# An antibody Fv against FtsQ/DivIB

The target is the cell division protein FtsQ/DivIB from Acidithiobacillus.

Target sequence: RSGQTRLTVNIKPYTPVARWLGGAGQMVDAQGKVFSVPPAQVPNGLPNLAGPADSGSQLLAQLAKFNSIVAPLGLKVVSLQEDQRGGWRCILNNQVRLLLGSEDVIPALKRWVAIAPQVKEYLVAGATMDLRYTNGFAVAMPSATTVNSQ

Starting Fv, with VH and VL each numbered sequentially: VH: EVQLVESGGGVVQPGGSLRLSCAASGFTFKINLMHWVRQAPGKGLEWVSVIIGSGGLTYYADSVKGRFSISRDDSKNSLYLQMNSLRTEDTALYYCAKPTPYRDGERTFFPFTLGVWGQGTTVTVSS VL: QSVLTQPPSASGTPGQRVTISCSGSSSKIGRVAINWYQQLPGTAPKLLIYSDNNRPSGVPDRFSGSKSGTSASLAISGLQSEDEADYYCAALDNDFGIVFGGGTKLTVL

Modelled complex:
């Protein structure tokens, strides 16, 4: 019985924390590394990230900041995007869209959170909140055609 | 028609107290930020305070912090300013004011800027 | 502790174009939206320009705003006698507070 051979394999699997919207089956791990899985193996319920190449860790950091700021409203970010010009936009779990732009993004989000309860009747699925103004925000409601087709 | 009507101004001695009211009509009061702005005789505009919601966030100018208290009663469409420990430099015309939404094409803009003003109520602090 | 500086007075004759400047004590004015208010004698202030260069409904197009770098400007073209008023620039502070400039008294000669 002393002749038994054991082979120990140390496997360090990637643990996805978000989807990467750069291609089918792309995922992001906790370190911000993009990796691929077969499309049938993509988990449900992860947030979506999109941004410039090699920006996964920056997107995760921003996701965490946005989540902490909107959490007092019982909200979380389900999609976060940075464009090539550094412009930010996101979708919340109530399907409200936020356009945040590239300058003073965190202050703009904090101001919106402070007044969001006062405009809660405008926080409907498909509404867009344009926060790229320092002195207010714009609201675009869902299309009337979309409402009538329901 | 949107209207803001201030009241409660008067003459008080230094160290006294006064409560201003602003009666609002013609809009949904409870969803609006409400501000107080004052103007001393012959001087410019000075922002005093804002209230964002009933029992919610309030902010004050440094010159009045700790002495003034802004409040609102959404059931009465009314804004209040409780002024304590009054000083001669608090002598001014006190306006209530609010942002007003604008159409911007197919969108509605909710500014933080003051689009609607009342006519003001005069506070005089003198011995 | 933002400070907005305006000239204390300005003047022009009917039909002229007049500009009123607004500058910050720091280089931050280029990054904040500037609003303009008109106060006619004996009346409450009226919002004239918001977000640097936008007119609310009912404000004539002869009023215009602009901003570059560290300075903002209100321009009044086709000056009329009823434009005689005090003009204030304003900016939102860090929270919901408002900083007003010292005001410019416009005289129409």
């Amino acid at each position: 019985r002393s002749g038994q051979t054991r082979l120990t394999v140390n496997i360090k699997p990637y643990t996805p924390v978000a989807r990467w919207l750069g291609g089918a089956g792309q995922m992001v791990d906790a370190q911000g590394k993009v990796f691929s899985v077969p499309p049938a193996q993509v988990p449900n319920g992860l947030p979506n990230l999109a941004g410039p190449a090699d920006s996964g860790s920056q997107l995760l950091a921003q996701l965490a900041k946005f989540n902490s700021i909107v959490a007092p409203l019982g909200l979380k970010v389900v999609s976060l995007q940075e464009d090539q010009r550094g412009g930010w936009r996101c979708i919340l779990n109530n399907q409200v869209r936020l356009l945040l732009g590239s300058e003073d993004v965190i202050p703009a989000l904090k101001r919106w959170v402070a007044i969001a309860p006062q405009v809660k009747e405008y926080l409907v699925a498909g509404a867009t909140m344009d926060l790229r103004y320092t002195n207010g925000f714009a609201v675009a409601m869902p299309s009337a055609t979309t409402v009538n087709s329901q | 028609e949107v209207q803001l009507v201030e009241s409660g101004g008067g003459v008080v001695q230094p160290g006294g107290s006064l409560r201003l009211s602003c009666a609002a009509s013609g809009f949904t009061f409870k969803i609006n930020l409400m501000h107080w702005v004052r103007q001393a005789p012959g001087k410019g505009l000075e922002w005093v305070s804002v209230i964002i919601g009933s029992g919610g966030l309030t902010y004050y100018a440094d010159s009045v912090k700790g002495r003034f208290s802004i409040s609102r009663d959404d059931s009465k469409n009314s804004l209040y300013l409780q002024m304590n420990s009054l000083r001669t430099e608090d002598t001014a015309l006190y306006y209530c004011a609010k942002p007003t939404p604008y159409r911007d094409g197919e969108r509605t803009f909710f500014p933080f800027t003051l689009g609607v003003w009342g006519q003001g109520t005069t506070v005089t602090v003198s011995s | 502790q933002s400070v907005l500086t305006q000239p204390p007075s300005a003047s022009g004759t009917p039909g002229q174009r007049v500009t009123i400047s607004c500058s910050g004590s720091s280089s931050k004015i280029g990054r904040v939206a500037i609003n303009w208010y008109q106060q006619l004698p004996g009346t409450a202030p009226k919002l004239l320009i918001y977000s640097d260069n936008n007119r609310p409904s009912g404000v004539p197009d002869r009023f215009s705003g602009s901003k570059s770098g560290t300075s903002a400007s209100l321009a009044i073209s086709g000056l009329q006698s009823e434009d005689e008023a005090d003009y204030y620039c304003a900016a939102l502070d860090n929270d919901f507070g408002i900083v007003f400039g010292g005001g410019t008294k416009l005289t129409v000669l």

All structures and changes in binding described here come from prediction rather than measurement.

## CDR-H1, CDR-L1 and the CDR-H3 loop

The first variant combines VH L33G in CDR-H1 with VL A33I in CDR-L1, for a large predicted loss. Glycine gives up the slight contact of VH Leu33 with target Ile115 and Gln118, and VH Ile31 also leaves Gln118. VL Ile33 keeps the backbone hydrogen bond to target Thr134 and adds packing on Tyr133. Glycine may loosen CDR-H1, but the two effects cannot be separated. The starting Fv remains the working design.

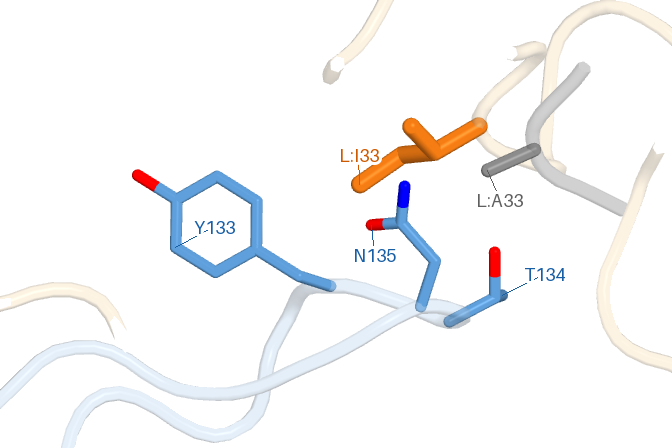
VL A33I beside target Tyr133, Thr134 and Asn135, with the old side chain gray, the new one orange and target residues blue. Here and below, any dashes link polar atoms that lie close in one sampled model; only those that persist from model to model count as bonds in the text.

VH I31L with VH F109V, in CDR-H3, is computed to leave binding about the same. VH Leu31 only grazes target Gln118. VH Phe109 lies across target Tyr133 and Asn135 through Ala138, whereas the smaller valine just reaches Phe137 and Ala138. New packing of VL Leu92 on target Asn135 may compensate. Neither substitution is kept.

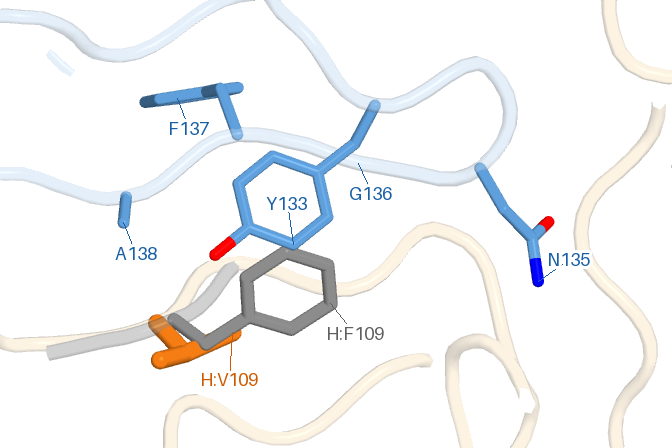
VH F109V with target Tyr133 and Asn135 through Ala138.

Pairing VH F109L with VL L92I, in CDR-L3, is expected to hurt severely. No reliable binding arrangement emerges, so contacts cannot explain the result. VL Leu92 originally sits lightly against target Arg111 and Thr134. Since valine is tolerated at VH 109 in the previous pair, loss of the aromatic ring alone seems an insufficient explanation.

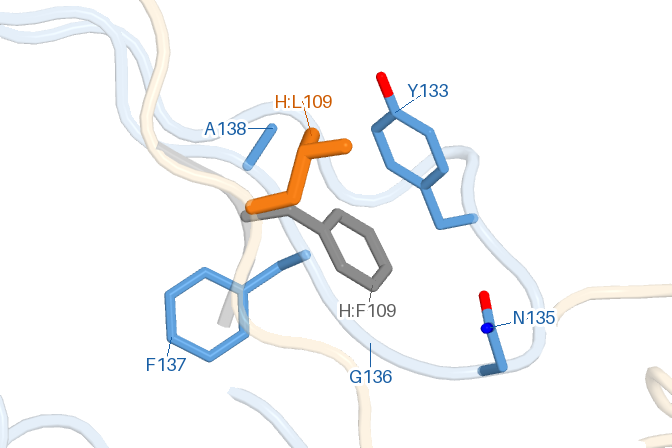
VH F109L with target Tyr133 and Asn135 through Ala138.

## VL and the target loop around Asn135

VL S51E, in CDR-L2, is predicted to boost binding. Serine hydrogen-bonds to target Asn135, while the longer glutamate packs on Tyr133 and bonds to the backbone of Thr134 and Asn135. A carboxylate is a good acceptor for exposed backbone NH groups, which may explain its fit to this loop. VL Ala33 also gains a backbone hydrogen bond to target Asn135. This variant becomes the working design.

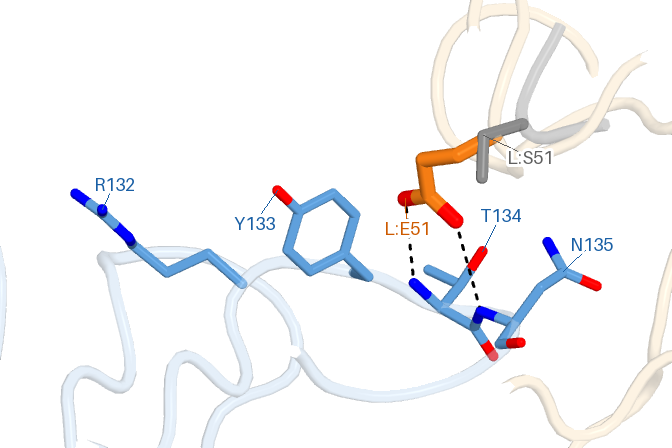
VL S51E beside target Arg132 through Asn135.

## The hydrophobic center

VH F112Y in CDR-H3 and VL F96Y in CDR-L3 are together computed to be strongly unfavorable. VH Phe112 packs between target helix residues Arg111 and Ile115 and the Asn135–Phe137 stretch, with a backbone bond to Asn135. Tyrosine retains only the Arg111 contact. VL Phe96 rests on target Arg111, Ala114 and Ile115, but its replacement merely brushes that helix. The salt bridge from VH Arg107 to target Asp130 also breaks. Probably at least one of these close-packed sites has no room or polar partner for a hydroxyl.

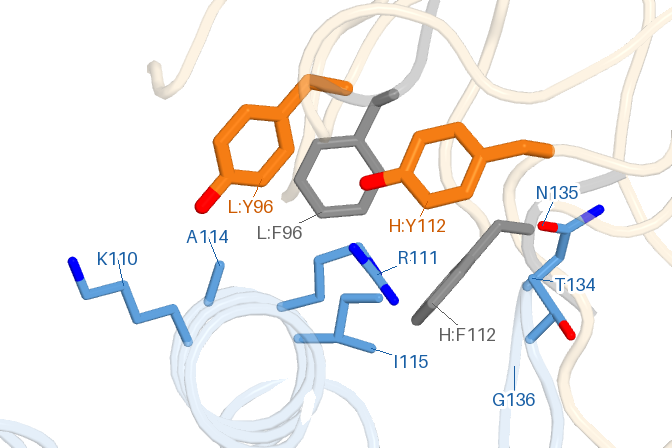
VH F112Y and VL F96Y with target Lys110, Arg111, Ala114, Ile115 and Thr134 through Gly136.

VH F110K in CDR-H3, made with VL A33S, gives a large predicted loss. VH Phe110 covers target Val119, Tyr122, Phe137 and Val139 and pairs its backbone with Phe137. Lysine abandons this patch, and the Fv shifts, again losing the bridge to target Asp130. VL Ser33 keeps the backbone bond to target Thr134 but not to Asn135. Placing a charge in a hydrophobic patch is the likelier cause, though it is not tested alone.

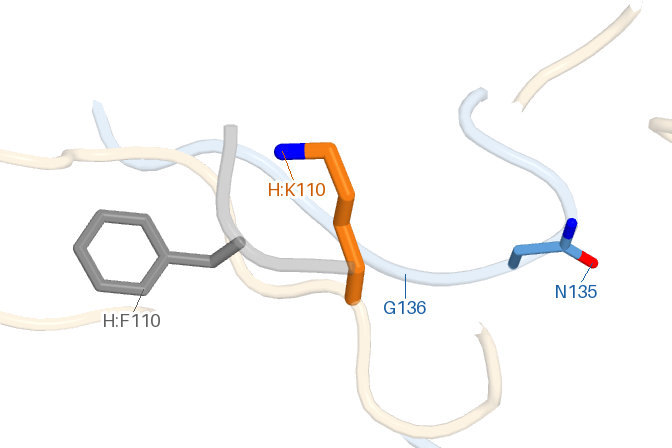
VH F110K near target Asn135 and Gly136, with the old binder laid onto the new pose.

## CDR-H1 and the target helix

VH K30S with VH I31K is expected to help. VH Lys30 has no lasting target contact, and serine there lightly meets Gln118. At VH 31, isoleucine's packing on target Gln118 gives way to a salt bridge between lysine and Glu121. The pair in effect moves a positive charge one position along, to where it finds an acidic partner, a plausible source of the gain. Both substitutions enter the working design.

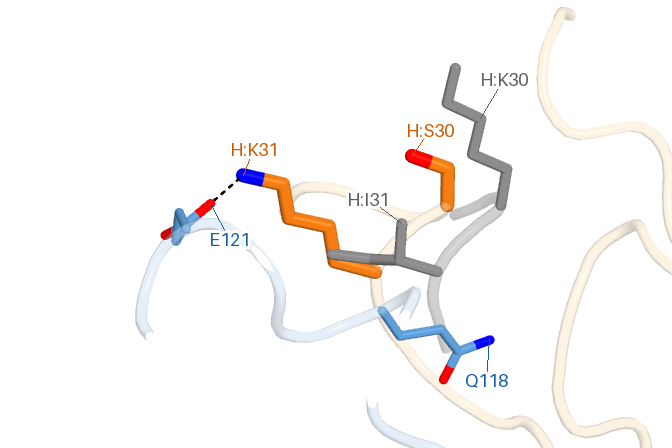
VH I31K and VH K30S beside target Gln118 and Glu121.

## Polar contacts and the backbone of the target site

Reverting through VH K31I and VL E51S is predicted to diminish binding sharply. VH Ile31 packs on target Pro117 and Gln118 but cannot form the bridge to Glu121. VL Ser51 makes only faint contact with target Tyr133 and Asn135, and VL Leu92 loses its packing on Asn135.

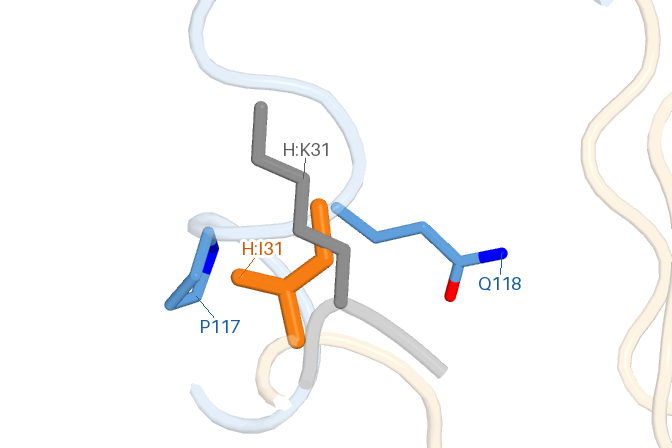
VH K31I beside target Pro117 and Gln118, with the old binder laid onto the new pose.

VL E51S alone is computed to be unfavorable, though less so. Serine still hydrogen-bonds to target Asn135, but the packing on Tyr133 disappears, as does the backbone bond from VL Ala33 to Asn135. The milder outcome suggests that VH Lys31 makes a contribution of its own. The working design keeps both charged residues.

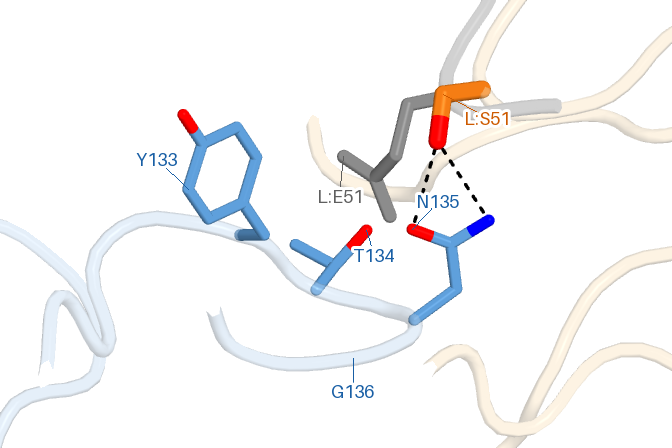
VL E51S beside target Tyr133 through Gly136.

VH F109Y combined with VH F110S is expected to hurt badly, and the complex cannot be modelled with confidence. The original rings together cover the target strand from Gly136 to Val139, along with Tyr133, Val119 and Tyr122. Serine offers little nonpolar surface, so the result is consistent with a need for hydrophobic bulk at VH 110, although the tyrosine may share responsibility.

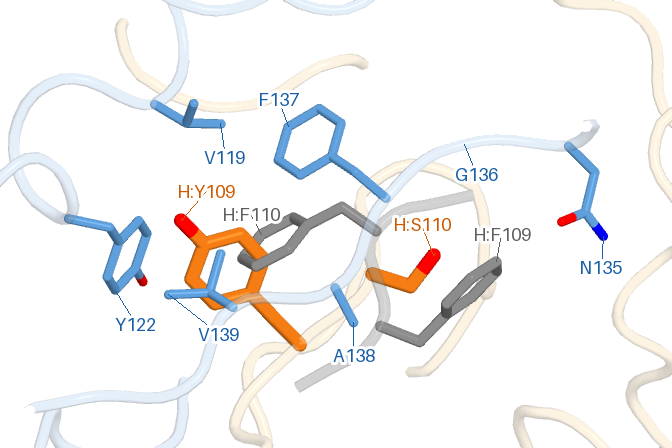
VH F109Y and VH F110S with target Val119, Tyr122 and Asn135 through Val139.

VL A33V by itself brings a predicted loss. Alanine's backbone hydrogen-bonds to target Thr134 and Asn135, whereas valine only packs on Asn135. The branched side chain may hold CDR-L1 too far from the target loop for the bond to Asn135, which is also absent in the isoleucine variant. Alanine stays.

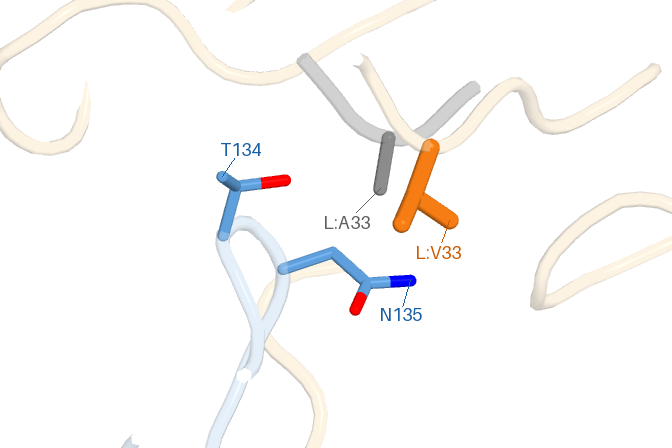
VL A33V beside target Thr134 and Asn135.

## The rim of the interface

VH G53N in CDR-H2 with VH D104I in CDR-H3 yields a predicted gain. VH Gly53 grazes target Gln118, and asparagine extends that light contact to Ala114. Neither residue at VH 104 steadily touches the target. Elsewhere, VH Leu57 now packs on target Ala114 and VL Phe96 on Ile115. The benefit may therefore be indirect, through closer seating on the helix, and cannot be assigned to either substitution. Both are carried forward.

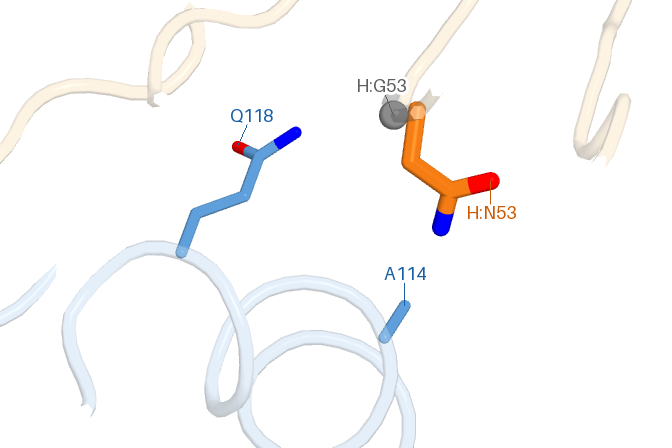
VH G53N beside target Ala114 and Gln118.

In this new background, VL E51S is again predicted to diminish binding. Glutamate here only skims target Tyr133 and Asn135, while serine and VL Asn35 both form hydrogen bonds to Asn135. However, VL Ala33 and VL Leu92 lose their backbone bonds to that residue, and Leu92 leaves target Arg111. Glutamate thus appears to matter largely through how the neighboring VL loops sit, and it is retained.

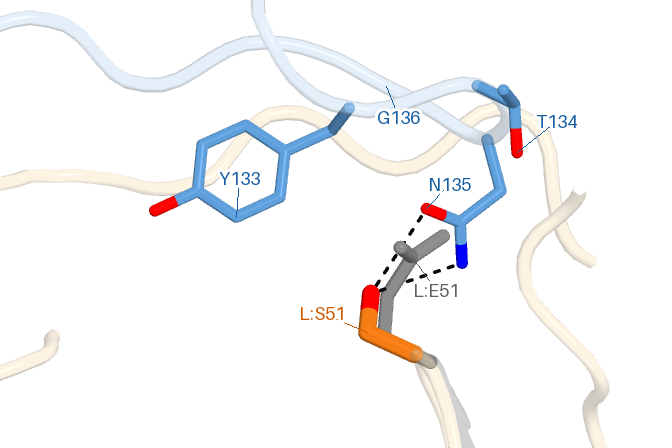
VL E51S with target Tyr133 through Gly136.

VH R103L with VH P111S, both in CDR-H3, makes essentially no predicted difference. VH 103 stays clear of the target, and serine, like proline, only brushes target Asn135 and Gly136. New packing by VH Ile104 and VH Arg107 may offset contacts lost by VH Leu57 and VH Thr113. The pair is not adopted.

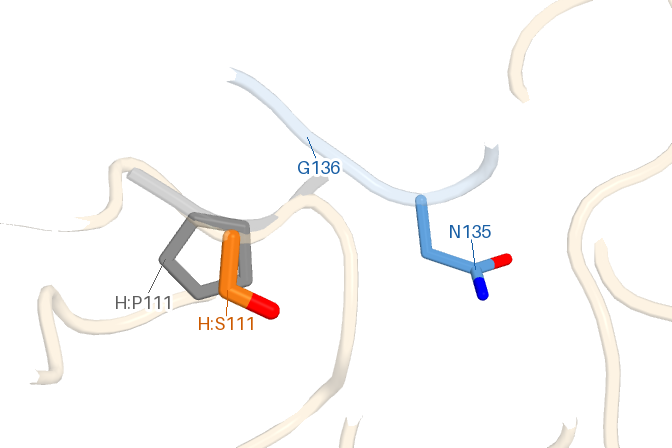
VH P111S, from the paired variant, beside target Asn135 and Gly136.

VH P111S on its own is likewise computed to be neutral. A similar trade occurs, with VH Ile104 reaching target Tyr133 while VH Thr113 leaves Asn135. Proline's rigidity seems dispensable here, but serine offers no advantage and is not kept.

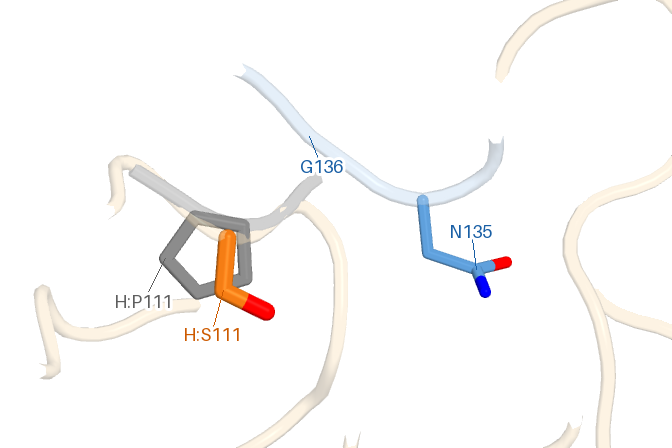
VH P111S alone beside target Asn135 and Gly136.

VH G55K, in CDR-H2, is expected to leave binding about unchanged. Neither residue makes steady contact with the target, so the added charge has no evident partner. VH Leu57 loses its packing on target Ala114 without apparent cost, and the working design stands.

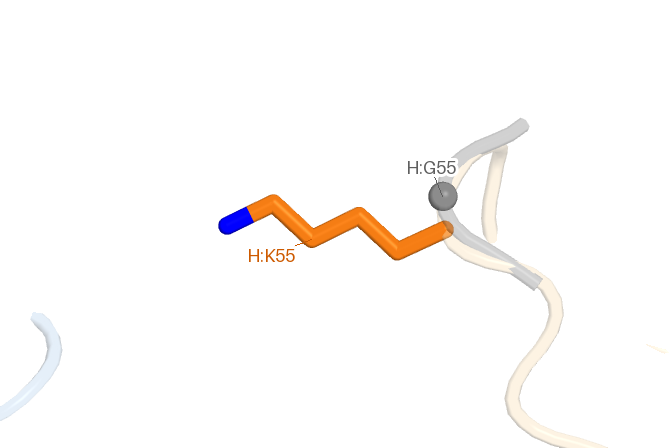
VH G55K, with no target residue close enough to be drawn.

## The assembled interface

The best design carries VH K30S, I31K, G53N and D104I together with VL S51E. It is predicted to bind far better than the starting Fv, through a confidently modelled interface.

Final sequence: VH: EVQLVESGGGVVQPGGSLRLSCAASGFTFSKNLMHWVRQAPGKGLEWVSVIINSGGLTYYADSVKGRFSISRDDSKNSLYLQMNSLRTEDTALYYCAKPTPYRIGERTFFPFTLGVWGQGTTVTVSS VL: QSVLTQPPSASGTPGQRVTISCSGSSSKIGRVAINWYQQLPGTAPKLLIYEDNNRPSGVPDRFSGSKSGTSASLAISGLQSEDEADYYCAALDNDFGIVFGGGTKLTVL

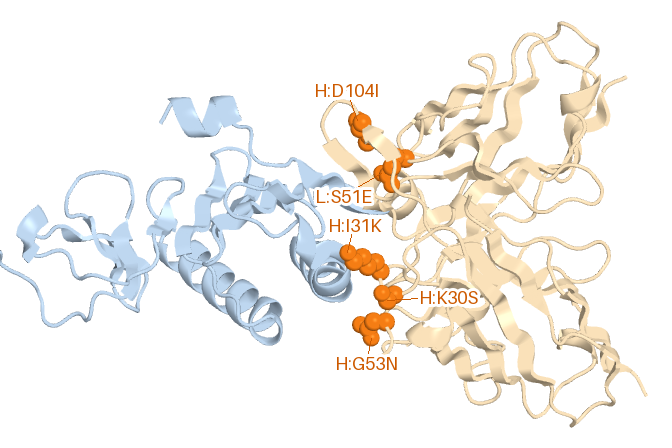
The final complex, with the target pale blue, the binder pale orange and side chains that differ from the start as orange spheres.

The predictions favor a CDR-H3 whose backbone pairs with target Asn135, Phe137 and Val139, through VH Phe112, Phe110 and Thr108 respectively. They favor phenylalanine at VH 110 on target Val119, Tyr122, Phe137 and Val139, and at VH 112 and VL 96 against Arg111 and Ile115. VH Phe109 adds packing along the strand, though one variant tolerates valine there.

Around this center, the favored binder offers positive side chains to the target's acids: VH Lys31 to Glu121, VH Arg107 to Asp130 and VL Arg31 to Asp104. At the target loop from Tyr133 to Asn135, the predictions prefer a small alanine at VL 33 and glutamate at VL 51, with the backbones of VL Ala33 and Leu92 bonding to Asn135.

They argue against valine at VL 33 and serine at VL 51. On the evidence of paired substitutions, they also discourage charged or small polar residues at VH 110, tyrosines at VH 112 and VL 96 together, and glycine at VH 33. The substitutions tried at VH 55, 103 and 111 make little predicted difference.